Design review of a minibinder for a colicin-like immunity protein

The surface this binder covers is mostly helical, with a patch of tyrosines and small nonpolar side chains beside a row of aspartates. It belongs to a self-protective colicin-like immunity protein from Gammaproteobacteria. All structures and binding effects described here are computed, and none has been measured in a laboratory.

Target sequence: MAPIPPETREALLATLAGYEHLLFESMGQADYDALRAVYADWVERLGDSPEAIAICDALDDFIDANVEEGDAERAYFDLVASVQQGGK

Starting binder, 89 residues: MSKLERVIKFYKGEKVMKQASRNKIRKFEKYLKEHPKEEDPEAYEQTVKELKAFKELLELLEKGHSEELGDDNEAMKIAEEVLEKSRRQ

Backbone model:
């Protein structure tokens, strides 16, 4: 299994930090569009390993949680954990 | 622009759409497992329809889409409706 490099993990986490405000604020169209672009970029760049798929799925779940008024806080921290720990 | 082209453009590409569709299927299957029909029959039946639509969409994407999907394709219509709901805030 080829793990995602630490510098890549740091870049993913830096990107997510810019959306932490969604824990307290409703997601507007601009944030939604930006996050869909982030999701697409991650899917294309991270490869097809189980770890990469899990990270991208967790981001998709975070976006959905904000749209459907689900548990966005849980989804955010699950995504962060997935990026930090690797998706083995 | 056809429905298929709009969905592909929304996801920025076919690979992304395949992966998102697999995740939708996972979440729909989880819902059906955790929520018996008698809990909310209308939601259950709607989720069954949406799951079937995304499975058909994924199958077409995995086989390539040399076959055109018309705007009246039921699975494509349902899948697009699910995705457009997410976009309209």
């Amino acid at each position: 299994m080829a793990p995602i490099p630490p510098e890549t993990r740091e870049a993913l986490l830096a990107t997510l930090a810019g959306y932490e405000h969604l824990l307290f604020e409703s997601m507007g169209q601009a944030d939604y569009d930006a996050l869909r672009a982030v999701y697409a970029d991650w899917v294309e760049r991270l490869g097809d390993s189980p770890e990469a798929i899990a990270i991208c799925d967790a981001l998709d779940d975070f976006i959905d949680a904000n749209v459907e008024e689900g548990d966005a806080e849980r989804a955010y921290f699950d995504l962060v954990a997935s990026v930090q720990q690797g998706g083995k | 622009m056809s429905k298929l082209e709009r969905v592909i453009k929304f996801y920025k590409g076919e690979k992304v759409m395949k992966q998102a569709s697999r995740n939708k299927i996972r979440k729909f299957e989880k819902y059906l497992k955790e929520h018996p029909k008698e809990e909310d029959p209308e939601a259950y039946e709607q989720t069954v329809k949406e799951l079937k639509a995304f499975k058909e969409l994924l199958e077409l994407l995995e086989k390539g889409h040399s076959e055109e999907l018309g705007d009246d394709n039921e699975a494509m219509k349902i899948a697009e409706e699910v995705l457009e709901k997410s976009r309209r805030q």

The binder's second helix makes most of the starting contacts. V16, Q19 and A20 lie over the patch around target Y39 and V43, while K15 pairs with target D48. Further along, N23, K24, R26 and K27 face the target's acidic row of D57, D60, D61 and D64. Each trial makes replacements in the working design, the best binder so far, and is judged against it.

Trial 1 makes K15E and Q19M, and predicted affinity falls sharply. Both original side chains rest on target V43, and K15 forms a salt bridge with target D48. Glutamate would turn that attraction into repulsion, but the variant cannot be placed reliably, and the methionine may share the blame.

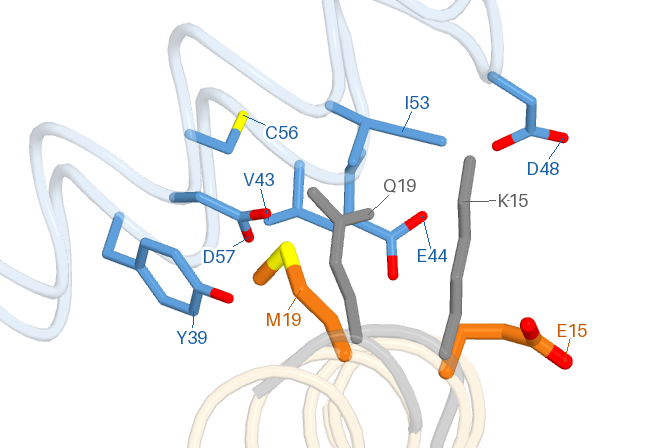
Q19M and K15E laid onto the earlier pose, with old side chains gray, new ones orange and target residues, including V43 and D48, blue. These views use one predicted model apiece and draw its polar contacts as dashes; the text follows the consensus of the predictions, so the two can differ.

With R26E and S86E in trial 2, computed binding goes far down. R26 pairs with target D61, and S86, in the fourth helix, touches target Y32. The new arrangement is uncertain, though added negative charge plausibly suits this acidic surface poorly.

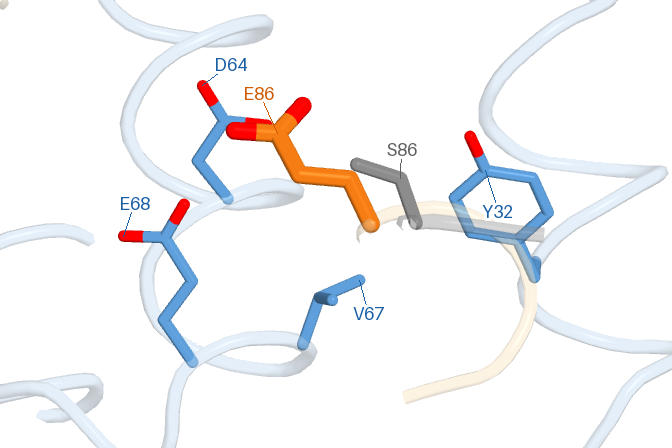
S86E laid onto the earlier pose, near target Y32, D64, V67 and E68.

Trial 3, K15R with K24L, comes out far behind in the prediction. The lysines form salt bridges with target D48 and D64, respectively. Arginine keeps the charge in a different shape, whereas leucine cannot pair with aspartate. Without a dependable model of the complex, neither can be singled out.

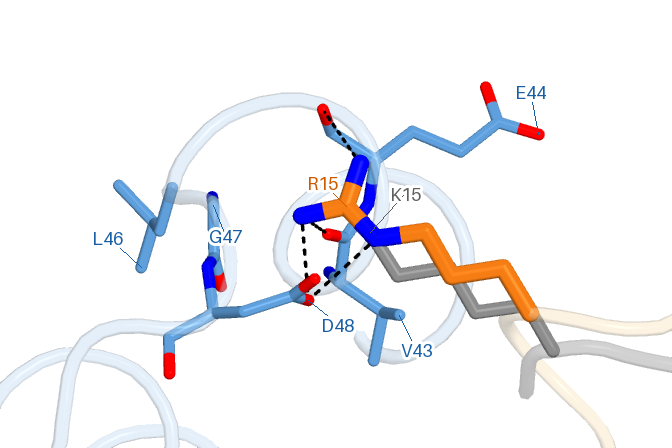
K15R near target V43, E44 and D48.

Trial 4 combines R26E with Q89I, and predicted binding is reduced. The terminal Q89 only grazes target Q29 and V67, so reversing the charge opposite target D61 is the likelier cause. Again the binder's placement is unreliable, and R26E is not tested alone.

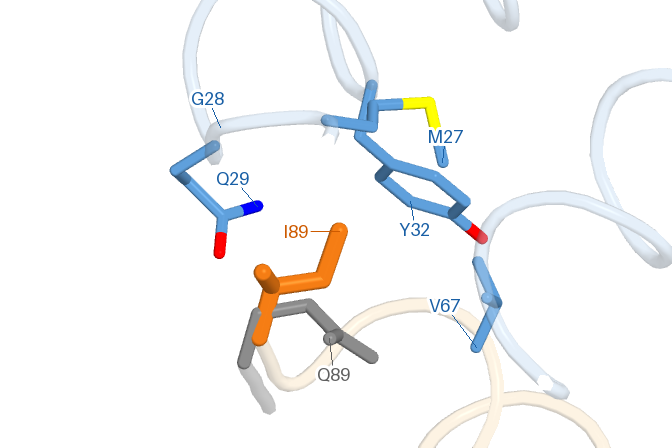
Q89I near target Q29, Y32 and V67.

Trial 5 introduces M17L and M76I, and predicted affinity rises. These positions, in the second and fourth helices, have no lasting target contact before or after. Elsewhere, binder Y11 settles against target R36, and K15 loses its hydrogen bond to the backbone of target V43. The branched side chains may firm up the binder's own packing, though the contacts do not establish this. The variant becomes the working design.

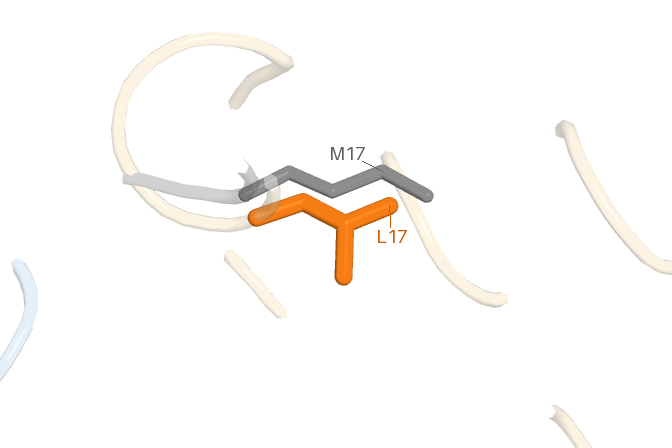
M17L, with no target residue near enough to draw.

In trial 6, Q19F and N23R send computed binding steeply down. Phenylalanine extends the contact with target V43 to Y39, I53 and C56. Arginine exchanges hydrogen bonds to target D60 and D61 for salt bridges with both and with D57. Although these contacts look attractive, binder K15 leaves target V43 and D48 for E44, and binder Y11 loses target R36. The larger side chains may disturb how the helix sits.

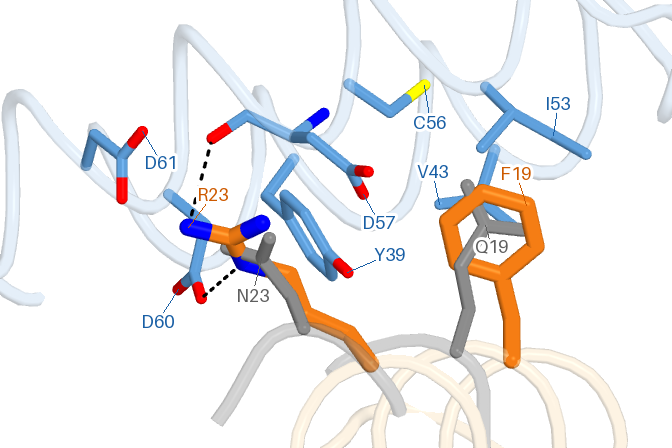
Q19F and N23R among target Y39, V43, I53, D57, D60 and D61.

Trial 7 brings Q19H and K85R, and predicted binding is improved. Histidine stays against target V43 and adds a hydrogen bond to target D48, which loses its salt bridge with binder K15. Position 85 gives up a faint contact with target V67, while binder Y11 and R87 no longer pack against target R36 and Y32, respectively. The new hydrogen bond is a plausible source of the gain, though it is not isolated. Both replacements carry forward.

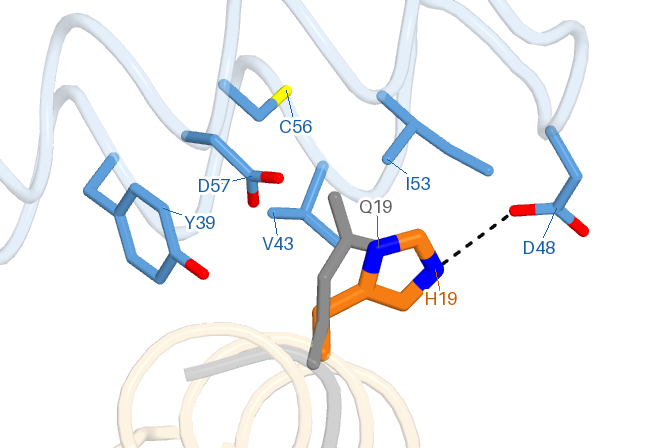
Q19H near target Y39, V43 and D48.

Trial 8 makes N23Y, K27R and R87Y, and comes out behind in the prediction. Y23 hydrogen-bonds to target D61 and D64 instead of D60 and D61, and Y87 lies more firmly against target Q29 and Y32. R27 still pairs with target D64, but binder positions 26 and 27 both lose their salt bridges to target D61. That loss may outweigh the added aromatic contact.

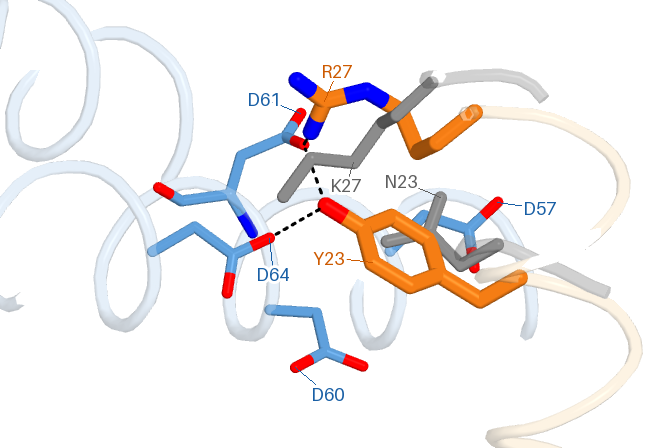
N23Y and K27R facing target D57, D60, D61 and D64.

After K24R and R88K in trial 9, predicted affinity falls. R24 retains the salt bridge to target D64 but brings its positive charge close to target R36. K88 loses the arginine's hydrogen bonds with target M27 and Q29 and merely brushes them. Either change could matter, even though both conserve charge.

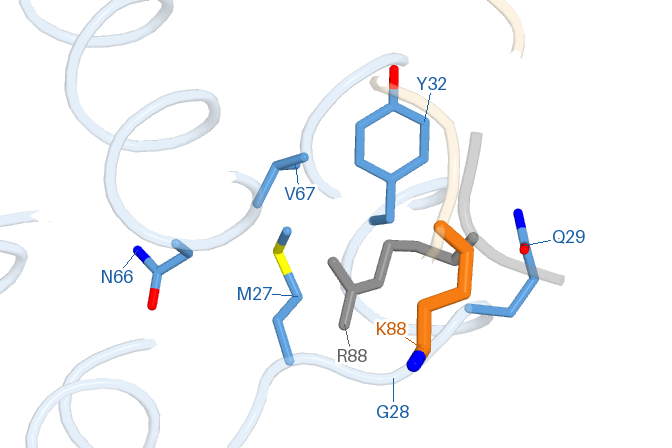
R88K near target M27, G28 and Q29.

Trial 10 tests K12V with K27H, and predicted binding is greatly reduced. In the loop before the second helix, valine keeps the lysine's contact with target A40 but loses A37. Histidine hydrogen-bonds to target D61, where lysine makes salt bridges to both D61 and D64. Being shorter and mostly neutral, it is probably a poorer partner for these aspartates.

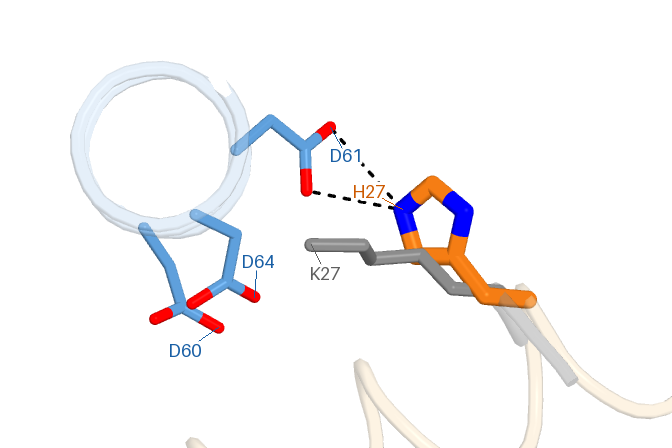
K27H opposite target D60, D61 and D64.

Trial 11 pairs I8G with H19N, and computed binding goes down heavily. The complex is too uncertain to show new contacts. Asparagine may fail to reproduce the histidine's fit against target V43 and D48. I8 has no stable target contact, but glycine there could loosen the first helix.

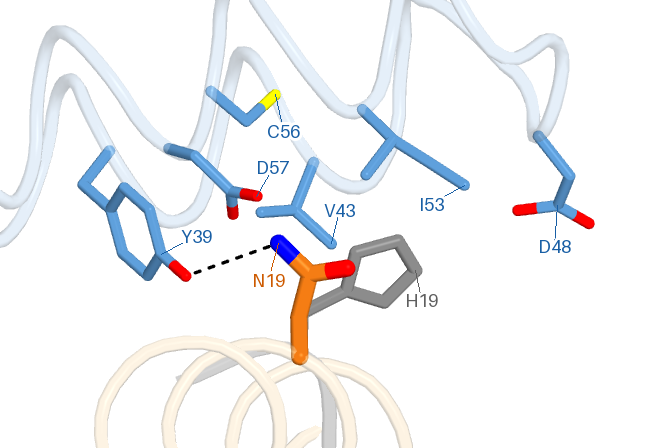
H19N near target V43, D48 and I53.

V16L, H19Y and T47V put trial 12 far behind in the prediction. In the working design, V16 sits against target Y39, A40 and V43, H19 bonds to target D48, and T47, in the third helix, makes no sustained contact. Enlarging two neighboring interface residues may crowd the patch, although no trustworthy structure confirms it.

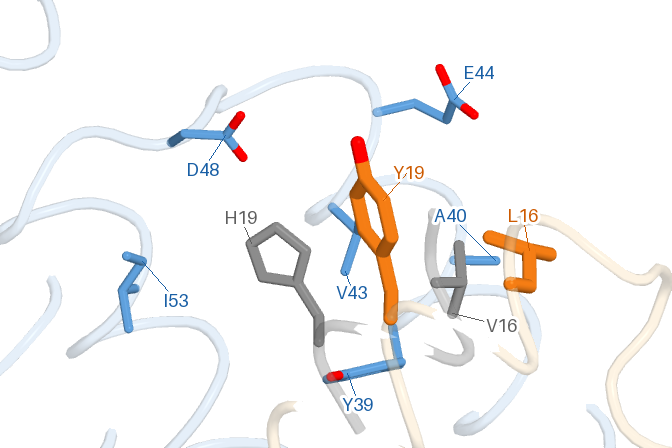
H19Y and V16L near target Y39, A40, V43 and D48.

Trial 13 makes K12Q and S86V, and predicted affinity falls a long way. Valine makes fuller contact with target Y32 than serine does, while glutamine keeps target A40 and loses A37. As with K12V, a positive charge also disappears. This suggests that the lysine matters, though both trials include another replacement.

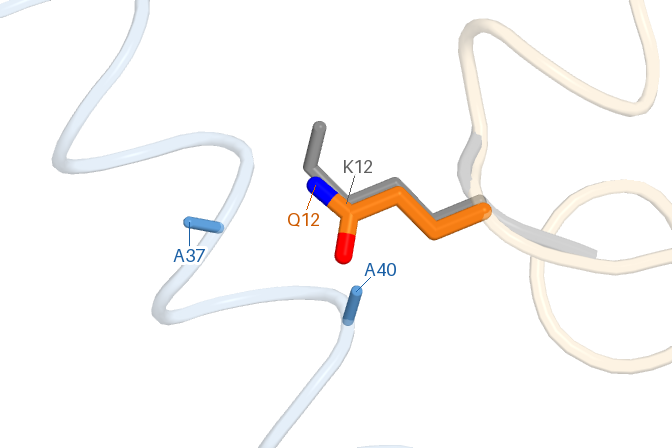
K12Q beside target A37 and A40.

With A20L, N23S and K27F in trial 14, predicted binding is strongly reduced. Leucine preserves the alanine's contacts with target Y39. Serine holds target D60 but loses D57 and D61, and phenylalanine forfeits the salt bridges to target D61 and D64. Binder F10 also leaves target Y32 and R36. A weaker hold on the acidic row probably contributes, despite a new pairing of binder K24 with target D60.

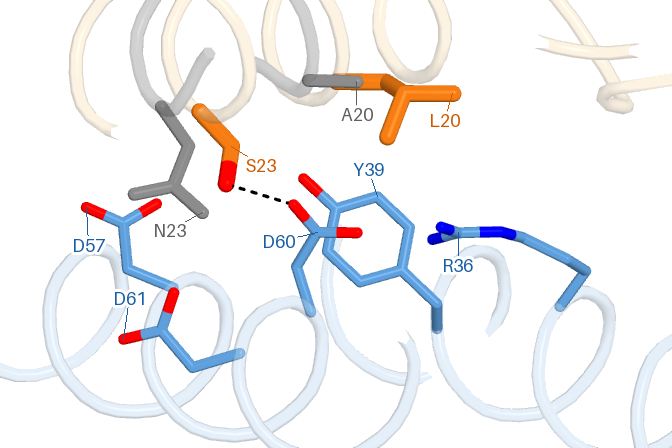
N23S and A20L near target R36, Y39, D60 and D61.

Trial 15 combines L57I, K63A and S66P, and computed binding goes up. These binder positions lie in the third helix and the following loop, and none engages the target steadily in either form. Proline might stiffen the loop and alanine favor the helix, but the contacts leave the gain unexplained. All three join the working design.

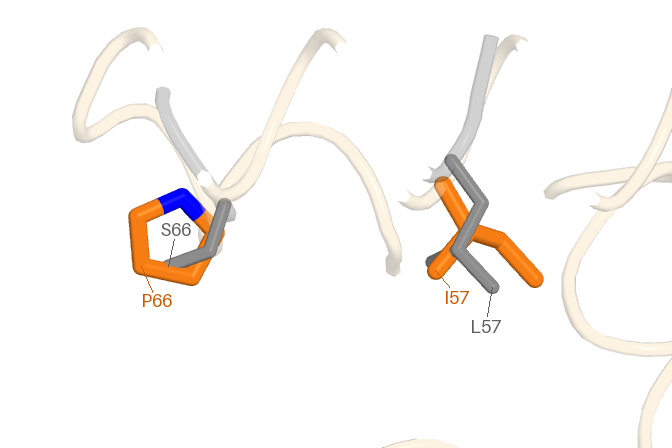
L57I and S66P, with no target residue within drawing range.

Trial 16, with K12H, N23R and E67P, comes out far behind in the prediction. It alters the lysine lying on target A37 and A40, the asparagine bonded to target D60 and D61, and a loop residue with no regular target contact. No reliable placement emerges, so the cause is unclear, although every earlier variant changing position 12 or 23 also falls behind.

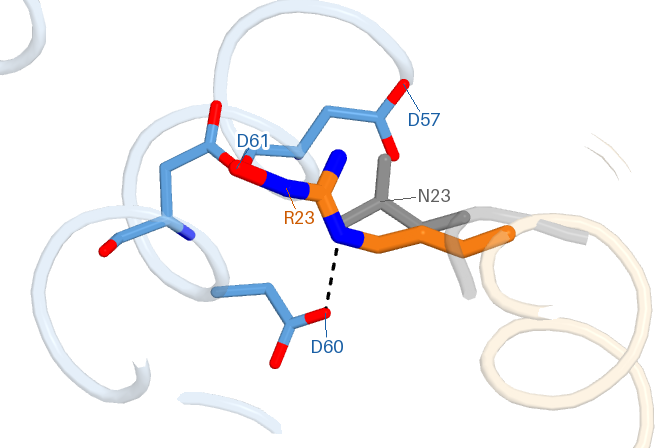
N23R facing target D57, D60 and D61.

The best design overall is that of trial 15, carrying M17L, Q19H, L57I, K63A, S66P, M76I and K85R. Its predicted binding is far better than the starting binder's, and its interface is modelled with confidence.

Final sequence: MSKLERVIKFYKGEKVLKHASRNKIRKFEKYLKEHPKEEDPEAYEQTVKELKAFKEILELLEAGHPEELGDDNEAIKIAEEVLERSRRQ

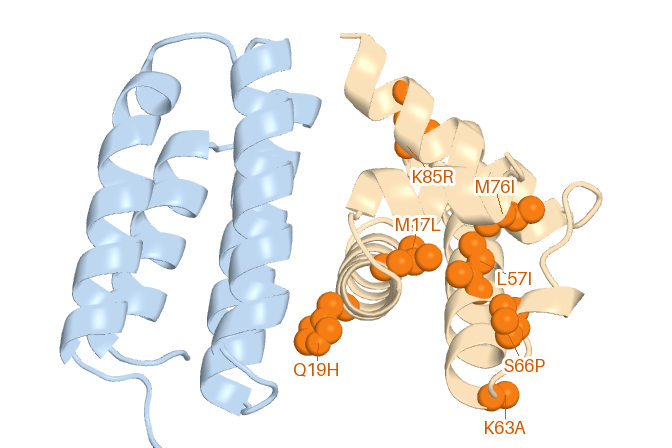
The whole final complex, target pale blue and binder pale orange, with side chains that differ from the start as orange spheres.

The predictions favor a helix that fits the nonpolar patch closely and presents positive charge to the acidic row. On the patch, that means compact V16 and A20 around target Y39, and H19 touching target V43 while hydrogen-bonding to D48. Around them, aromatic F10 covers target Y32 and R36, the long K12 spans target A37 and A40, and K15 rests on target V43. Along the row, the small polar N23 bonds to target D60 and D61, while basic R22 pairs with target D57, R26 with target D61, and K27 with target D61 and D64.

Because replacements always come in groups, these individual preferences remain inferences. Every predicted gain includes changes away from the main contacts, so the supporting fold is worth exploring. The predictions argue against removing or reversing positive charges at the interface, assuming that lysine and arginine are interchangeable, and installing bulky side chains such as phenylalanine or tyrosine at binder position 19 and arginine or tyrosine at 23.